# Nanobody edits against an OmpH family outer membrane protein

The target was an OmpH family outer membrane protein from Flavivirga.

Target sequence: MNLQKTILSLLFFIIASSVTFAQQDVDSQINDLIKKDNVMLTENDKSLKLTEEQTLKLKEAYKKLVLFENDLPRSKKKKKEAYREAMTPILSETMAYKRSLLTSKQLAAYNAYDAR

Starting nanobody binder, numbered sequentially along the chain: QVQLVESGGGSVQAGGSLRLSCAASGRLFSGVTYAWFRQAPGKERENVAVIFPILRSTYYAESVKGRFTISRDNAKNTVYLQMNSLKPEDTAVYYCAAFRDAAGGRSVGGVYSYWGQGTQVTVSS

Folding the sequences together gives this model.
Amino acid sequence: MNLQKTILSLLFFIIASSVTFAQQDVDSQINDLIKKDNVMLTENDKSLKLTEEQTLKLKEAYKKLVLFENDLPRSKKKKKEAYREAMTPILSETMAYKRSLLTSKQLAAYNAYDAR
Amino acid sequence: QVQLVESGGGSVQAGGSLRLSCAASGRLFSGVTYAWFRQAPGKERENVAVIFPILRSTYYAESVKGRFTISRDNAKNTVYLQMNSLKPEDTAVYYCAAFRDAAGGRSVGGVYSYWGQGTQVTVSS
Repeated sequence: MNLQKTILSLLFFIIASSVTFAQQDVDSQINDLIKKDNVMLTENDKSLKLTEEQTLKLKEAYKKLVLFENDLPRSKKKKKEAYREAMTPILSETMAYKRSLLTSKQLAAYNAYDAR
Repeated sequence: QVQLVESGGGSVQAGGSLRLSCAASGRLFSGVTYAWFRQAPGKERENVAVIFPILRSTYYAESVKGRFTISRDNAKNTVYLQMNSLKPEDTAVYYCAAFRDAAGGRSVGGVYSYWGQGTQVTVSS
């Protein structure tokens, strides 16, 4: 049952990397997250790429995630424990929503990538 | 103390529609996930639909996509399940649930899980 911790750590890493590099615009951060998802999904089967419909829905969720993180008080962004506590609810929702959009084959590919 | 009370169940012929309501009373934490579950005779309880609080996105089981719609009326503190094009296979007791974590009823052992007593839906041929 460490999959959720691994997924949350990966999302935190992606978001934190974006913040530390010249404060990328919102669209660039969303596109990086989608790109990472497609890397995970297509490692072993290129046909498992997100569909256009899945991409649109997931971009809407990622926009809310990115804007939420941008609006956090600086004091919460600078303390690792405070940041984790503040971000965990929306990260958990985002992961649950993403999983609900995936087909069984896509979900299996995603899970296999995280097990590495 | 939180209470969830379902209503709107009943009997309907195949192809018909029903709207279930789940009135939440008492004090709920901001940001709780609401879900509908159902349990048919001899089957395990299954998730039907979820409405996420922060993202305001929805999830539907494959068997009900395009026929069922979950929604929430914040002013009335009520969650709805609109069920259209009902089939005999939809016959079950329907439960409303509220969960603190984002996984809803997909996680075992949620600390703040609240369940209604259920409402019967019967779809005849």

All structures and binding outcomes here were computed, and none was measured in an assay.

## The CDR2 loop

In trial 1, changing binder leucine 55 to isoleucine and serine 57 to leucine shifted predicted binding very favorably. The starting design had no reliable pose, whereas this variant settled on a helical surface of the target. Ile55 packed against target Ile90, Glu93 and Tyr97, and its backbone hydrogen-bonded to Lys64 and Glu93. Leu57 lay against target Glu60, Ala61, Lys64 and Tyr97. Both side chains probably suited the nonpolar surface offered by Tyr97 and its neighbours, though their contributions were not separated. The variant became the baseline.

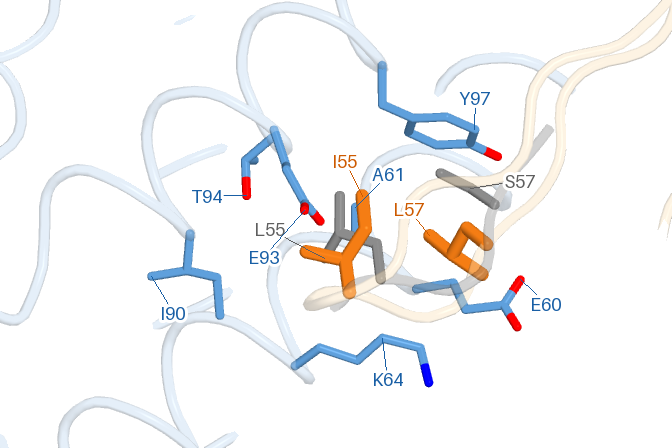
Leucine 55 to isoleucine and serine 57 to leucine near target Lys64, Ile90, Glu93 and Tyr97, with old side chains gray, new ones orange and target residues blue. Only one of the repeated predictions is pictured each time, with dashes for its possible hydrogen bonds; the discussion ignores those that don't recur across predictions.

Carrying isoleucine 55 to arginine and arginine 56 to phenylalanine, the binder of trial 2 was predicted to bind far worse than the baseline. No dependable pose remained. Arg56 had only grazed target Lys64, while Ile55 had been closely packed. A long cation beside Lys64 in place of that packing was the likelier cause, and neither edit was kept.

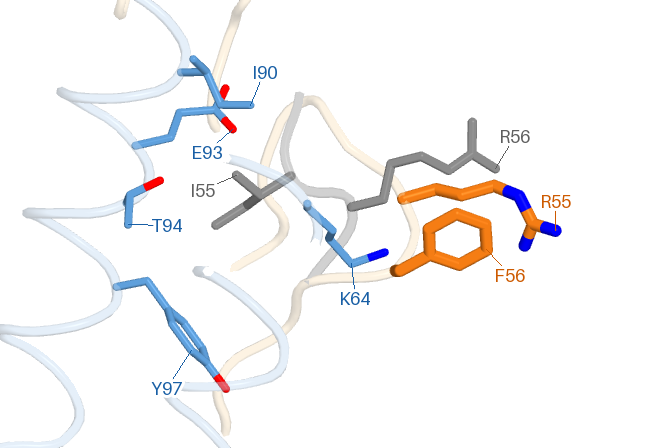
Isoleucine 55 to arginine and arginine 56 to phenylalanine, overlaid on the earlier pose near target Lys64, Ile90 and Tyr97.

## CDR3 and the neighbouring loops

Trial 3 changed threonine 33 to serine in CDR1, with aspartate 101 to serine and alanine 102 to glycine in CDR3, and improved predicted affinity. Position 33 still only brushed target Glu93. Asp101 had made no lasting contact, but Ser101 packed on target Pro89. The faint contact of Ala102 with target Ser92 became a backbone hydrogen bond from Gly102. Removing a negative charge near Glu93 and trimming a methyl group may have let the loop sit closer. All three edits entered the baseline together.

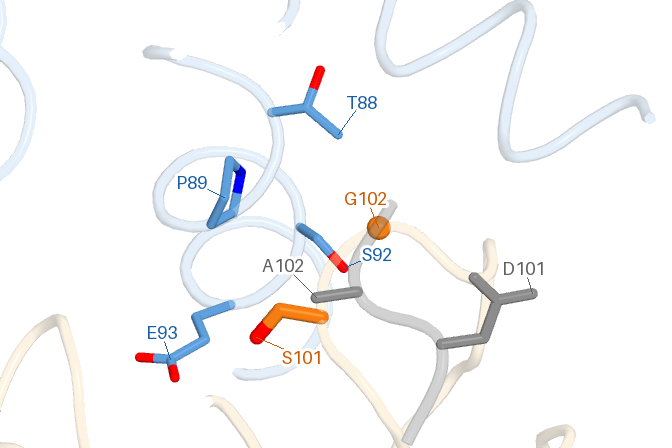
Aspartate 101 to serine and alanine 102 to glycine near target Pro89, Ser92 and Glu93, with the old binder overlaid on the new pose.

According to the prediction, phenylalanine 52 to aspartate, tyrosine 59 to serine and serine 101 to tyrosine made the trial 4 binder far worse at holding the target. The pose became uncertain. Phe52 had covered target Glu93, Ala96 and Tyr97, Tyr59 had rested on Ser100, and Ser101 on Pro89. Lost aromatic packing, a carboxylate beside Glu93 or crowding at Pro89 could each have contributed. The baseline stood.

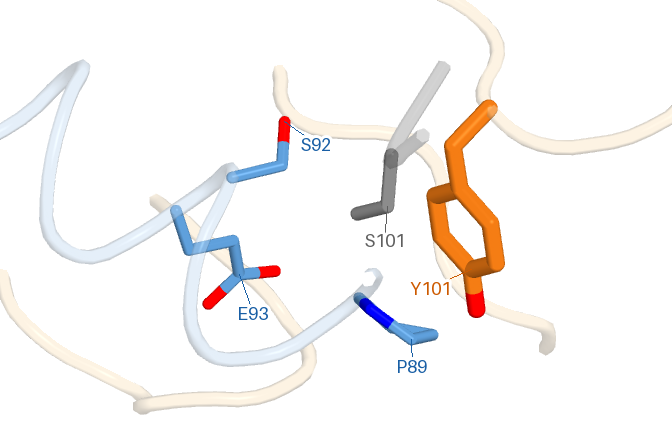
Serine 101 to tyrosine, overlaid on the earlier pose near target Pro89, Ser92 and Glu93.

In the trial 5 variant, with isoleucine 55 to proline and arginine 106 to tyrosine, the modelled interaction was greatly weakened. The binder could not be placed with confidence. Proline lacks an amide hydrogen and restricts the backbone, so it may have disrupted the hydrogen bonding of Ile55 to target Lys64 and Glu93. Arg106, which had packed on target Leu3, could also have mattered. Both edits were dropped.

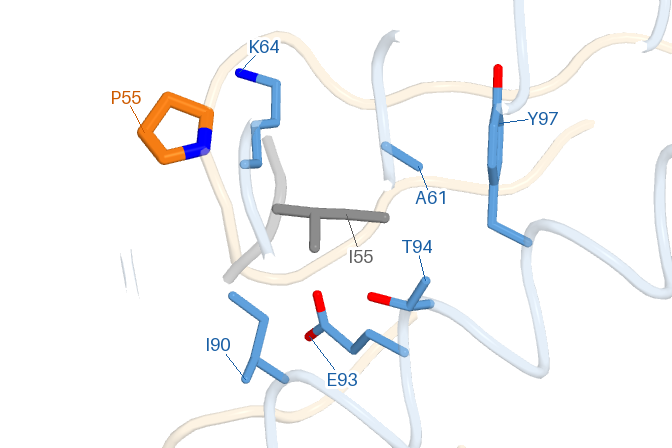
Isoleucine 55 to proline, overlaid on the earlier pose near target Lys64, Glu93 and Tyr97.

## CDR2 around target Glu93 and Tyr97

When placed in the baseline in trial 6, isoleucine 55 to valine shifted predicted binding unfavorably. Val55 kept the backbone hydrogen bonds and the packing on target Ile90 and Glu93, but no longer reached Tyr97. This isolated edit suggested that the extra carbon of isoleucine supplied useful contact with that ring, and Ile55 was retained.

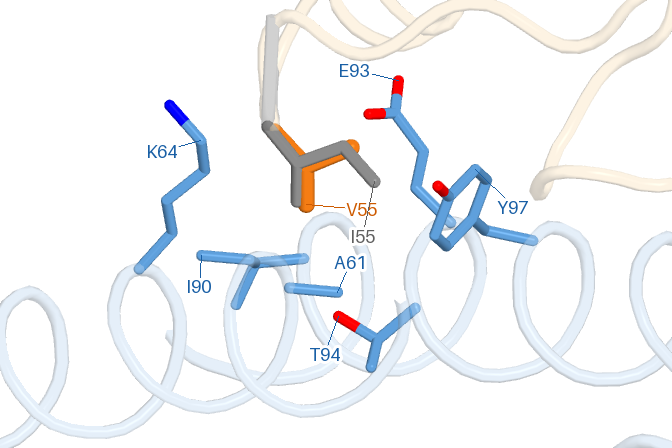
Isoleucine 55 to valine near target Ile90, Glu93 and Tyr97.

With phenylalanine 52 to leucine, isoleucine 55 to leucine and tyrosine 59 to histidine, the trial 7 binder was expected to bind worse than the baseline. Leu52 lost target Ala96, and Leu55 packed on Lys64 instead of Tyr97. His59 added packing on target Tyr97 and Leu101 and a hydrogen bond to the Ser100 backbone, while binder Phe99 and Val111 also gained contacts. These gains apparently did not offset the losses, and the edits were discarded. Like valine, leucine at position 55 missed Tyr97, suggesting that shape mattered as well as hydrophobicity.

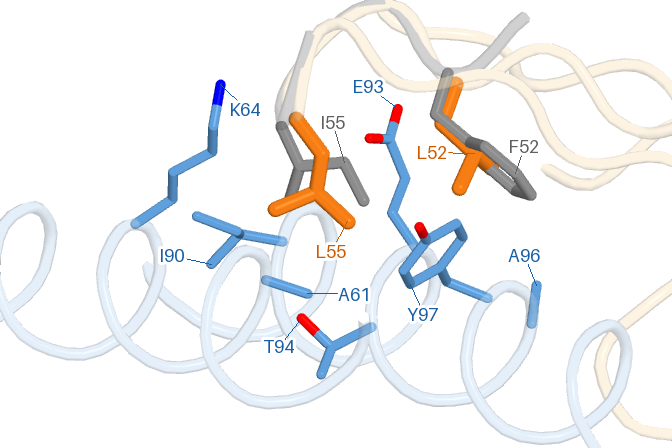
Isoleucine 55 to leucine and phenylalanine 52 to leucine near target Lys64, Glu93, Ala96 and Tyr97.

Trial 8 combined isoleucine 54 to aspartate, leucine 57 to histidine and glycine 104 to glutamine, and sharply weakened predicted affinity. No credible pose emerged. Ile54 had packed on target Pro89, Ile90 and Glu93, with a backbone hydrogen bond to Glu93, while Gly104 had scarcely met Leu3. Aspartate probably suited the nonpolar patch beside Glu93 poorly, and histidine made the Leu57 site more polar too. None of the edits was kept.

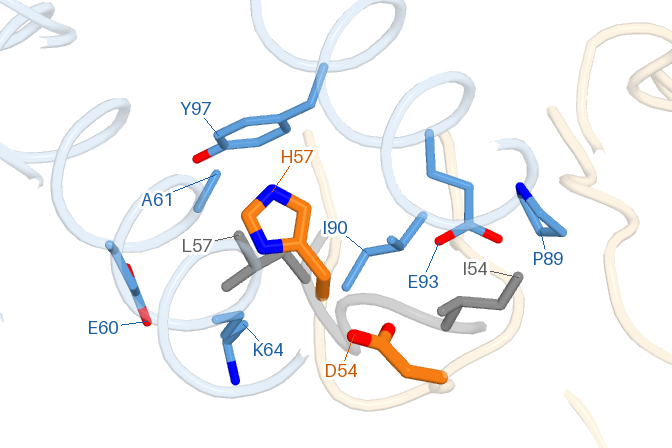
Leucine 57 to histidine and isoleucine 54 to aspartate, overlaid on the earlier pose near target Lys64, Pro89, Ile90, Glu93 and Tyr97.

In trial 9, proline 53 to tyrosine, isoleucine 54 to asparagine and serine 101 to isoleucine made the binder far worse at holding the target in the prediction. The pose shifted, and Tyr53 only skimmed target Glu93, where proline had packed. Asn54 added a hydrogen bond to Glu93 but lost Pro89, and Ile101 left Pro89 for Ser92 and Glu93. Binder framework residue Lys65 also lost its salt bridge to target Glu53. The new hydrogen bond seemed a poor exchange for these contacts, and the baseline was unchanged.

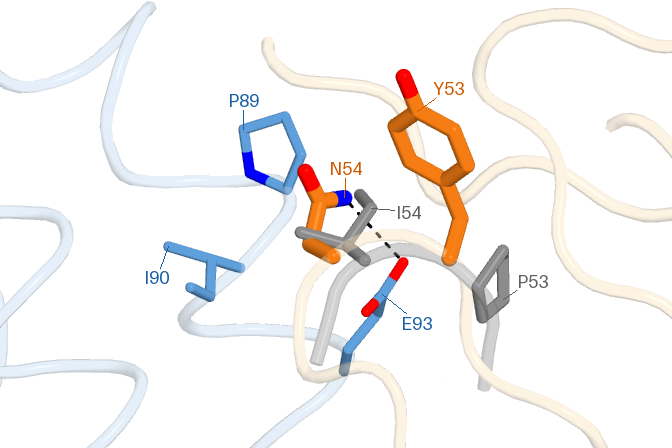
Isoleucine 54 to asparagine and proline 53 to tyrosine near target Pro89, Ile90 and Glu93.

## CDR3 and the edges of the CDR2 patch

In the trial 10 variant, with proline 53 to arginine and serine 107 to leucine, the computed interaction was roughly preserved. Arg53 made only marginal contact with target Glu93 and formed no salt bridge. Leu107 lost the faint contact of serine with target Arg99, while binder Ser101 gained packing on Glu93. Both positions appeared fairly tolerant, which implied that the loss of Pro53 packing alone did not explain trial 9. The edits were not adopted.

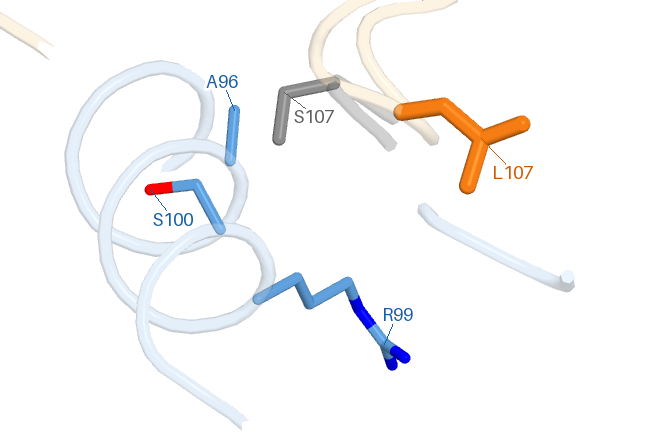
Serine 107 to leucine near target Ala96, Arg99 and Ser100.

Placed in the baseline in trial 11, glycine 104 to asparagine left predicted binding about where it was. Asn104 packed on target Leu3, which glycine had only grazed, and binder Glu62 no longer sat near the like-charged target Glu53. Neither change brought a clear benefit, so the edit was set aside.

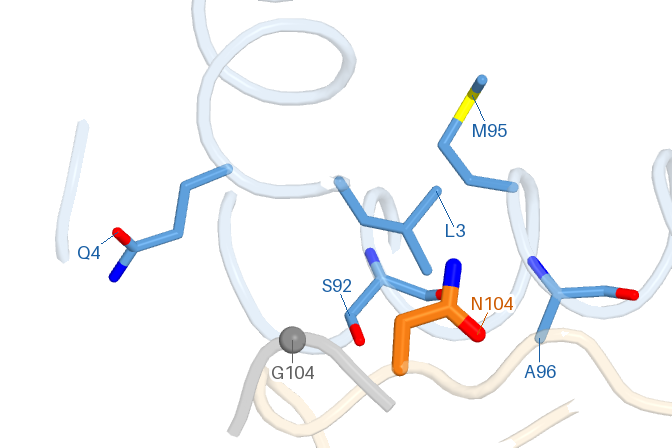
Glycine 104 to asparagine near target Leu3, Gln4 and Ser92.

Carrying leucine 57 to glutamate, glycine 105 to aspartate and serine 107 to glycine, the trial 12 binder was predicted to bind worse than the baseline. Glu57 formed a salt bridge with target Lys64 and hydrogen-bonded to Tyr97, but packed only on Tyr97. Positions 105 and 107 lost their light contacts with target Leu3 and Arg99, respectively. Binder Lys65 lost its salt bridge to target Glu53, although the repulsive approach of binder Glu62 also disappeared. The new polar contacts may have been worth less than the broad packing of leucine, and the variant was rejected.

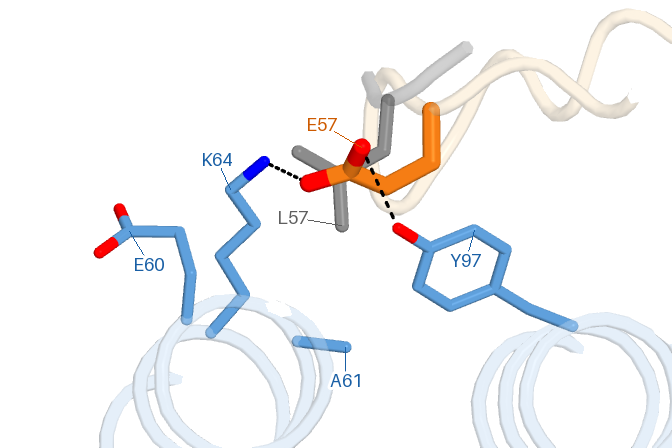
Leucine 57 to glutamate near target Glu60, Ala61, Lys64 and Tyr97.

Trial 13 changed glycine 104 to threonine and improved predicted affinity. Thr104 made only slight contact with target Leu3, as glycine had, so its own contacts did not explain the gain. Elsewhere, binder Tyr59 gained a hydrogen bond to the target Ser100 backbone and packing on Leu101, and binder Phe99 packed on Glu93. Because asparagine had given no such benefit, the branched threonine may have favored a CDR3 shape that seated the binder better. This variant became the baseline.

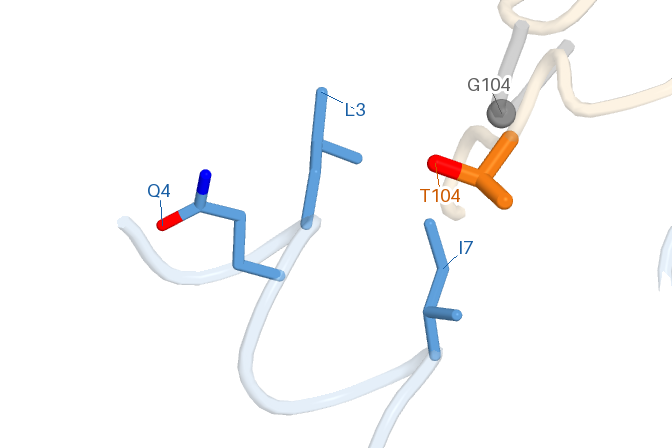
Glycine 104 to threonine near target Leu3, Gln4 and Ile7.

## Position 54 and the CDR3 contacts

According to the prediction, phenylalanine 52 to aspartate, isoleucine 54 to valine and glycine 102 to glutamine left the trial 14 binder far worse at holding the target. It had no well-defined pose. The edits removed the ring over target Ala96 and Tyr97, shortened the side chain at Pro89 and Ile90, and added bulk where Gly102 had bonded to Ser92. Asp52 had also accompanied the lost pose in trial 4, but was never tested alone. The baseline was retained.

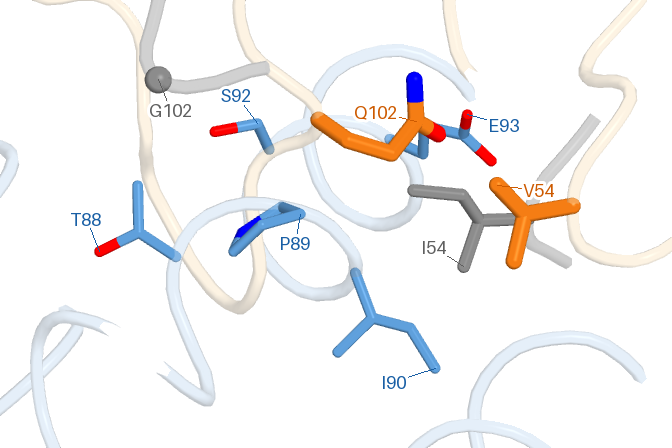
Isoleucine 54 to valine and glycine 102 to glutamine, overlaid on the earlier pose near target Pro89, Ile90 and Ser92.

In the isoleucine 54 to leucine variant of trial 15, the modelled interaction was weakened. Leu54 contacted the same target residues, and binder Arg56 gained a backbone hydrogen bond to target Lys64. However, binder Ser33 lost a hydrogen bond to target Glu93 that the baseline had by then, and Tyr59 lost its Ser100 hydrogen bond and Leu101 packing. The different branching probably altered how the binder sat, and Ile54 was kept.

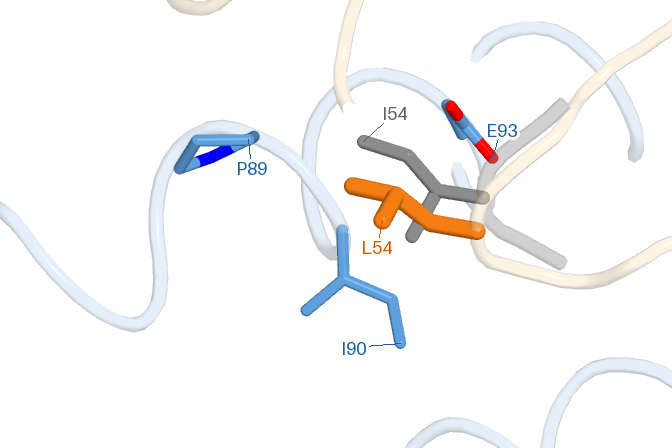
Isoleucine 54 to leucine near target Pro89, Ile90 and Glu93.

In trial 16, arginine 106 to isoleucine shifted predicted binding unfavorably when placed in the baseline. There, Arg106 had made backbone hydrogen bonds to target Arg99 and Asn111, bonded to the Asn111 backbone and packed on that residue. Ile106 held no steady contact, and the same Ser33 and Tyr59 interactions vanished as in trial 15. The reach and hydrogen-bond donors of arginine probably anchored this part of CDR3, so it was retained.

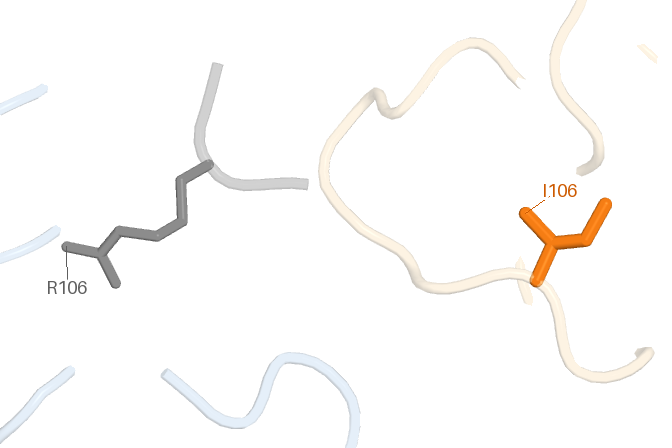
Arginine 106 to isoleucine, with the old binder overlaid on the new pose and no target residue close enough to be drawn.

With isoleucine 54 to leucine and alanine 103 to valine, the trial 17 binder was expected to bind worse than the baseline. Leu54 again kept the contacts of isoleucine, while Val103 only brushed target Thr88 and Ser92, much as alanine had brushed Ser92. Binder Ser33 again lost its hydrogen bond to target Glu93, and binder Arg56 approached the like-charged target Lys64. Valine evidently did not make up for Leu54, and neither edit was kept.

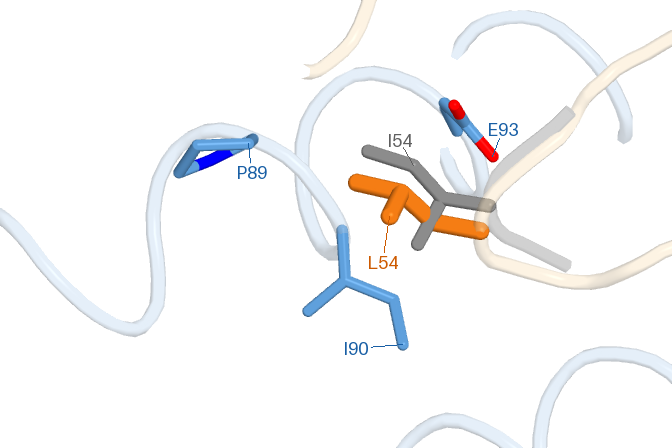
Isoleucine 54 to leucine, as modelled in trial 17, near target Pro89, Ile90 and Glu93.

## The whole interface

The best design came from trial 13 and carried Ser33, Ile55, Leu57, Ser101, Gly102 and Thr104. It had a confidently modelled interface and was predicted to bind far better than the starting design.

Final sequence: QVQLVESGGGSVQAGGSLRLSCAASGRLFSGVSYAWFRQAPGKERENVAVIFPIIRLTYYAESVKGRFTISRDNAKNTVYLQMNSLKPEDTAVYYCAAFRSGATGRSVGGVYSYWGQGTQVTVSS

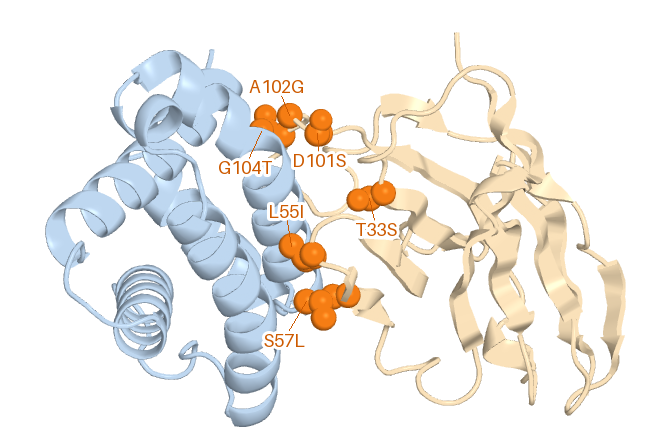
The final complex, with the target pale blue, the binder pale orange and side chains that differ from the start shown as orange spheres.

The predictions favored a hydrophobic CDR2 fitted around target Ile90, Glu93 and Tyr97. Single edits supported isoleucine at binder position 54 over leucine, and at position 55 over valine, with backbone hydrogen bonds to target Glu93 and Lys64. Grouped edits pointed less directly to aromatic Phe52 and Tyr59 and nonpolar Leu57.

In CDR3, they favored small residues at 101 and 102 against target Pro89 and Ser92, threonine at 104, and arginine at 106 reaching target Asn111. Binder Ser33, Asn47 and Lys65 added polar contacts with target Glu93, Ser100 and Glu53, respectively, while binder positions 53 and 107 appeared more permissive.

The predictions disfavored variants with charged or polar replacements at 52, 54, 55 or 57, proline at 55, or bulky side chains at 101 or 102, although these were all tested alongside other edits. Variants that gave up close nonpolar packing for a new salt bridge or hydrogen bond were predicted to bind less well.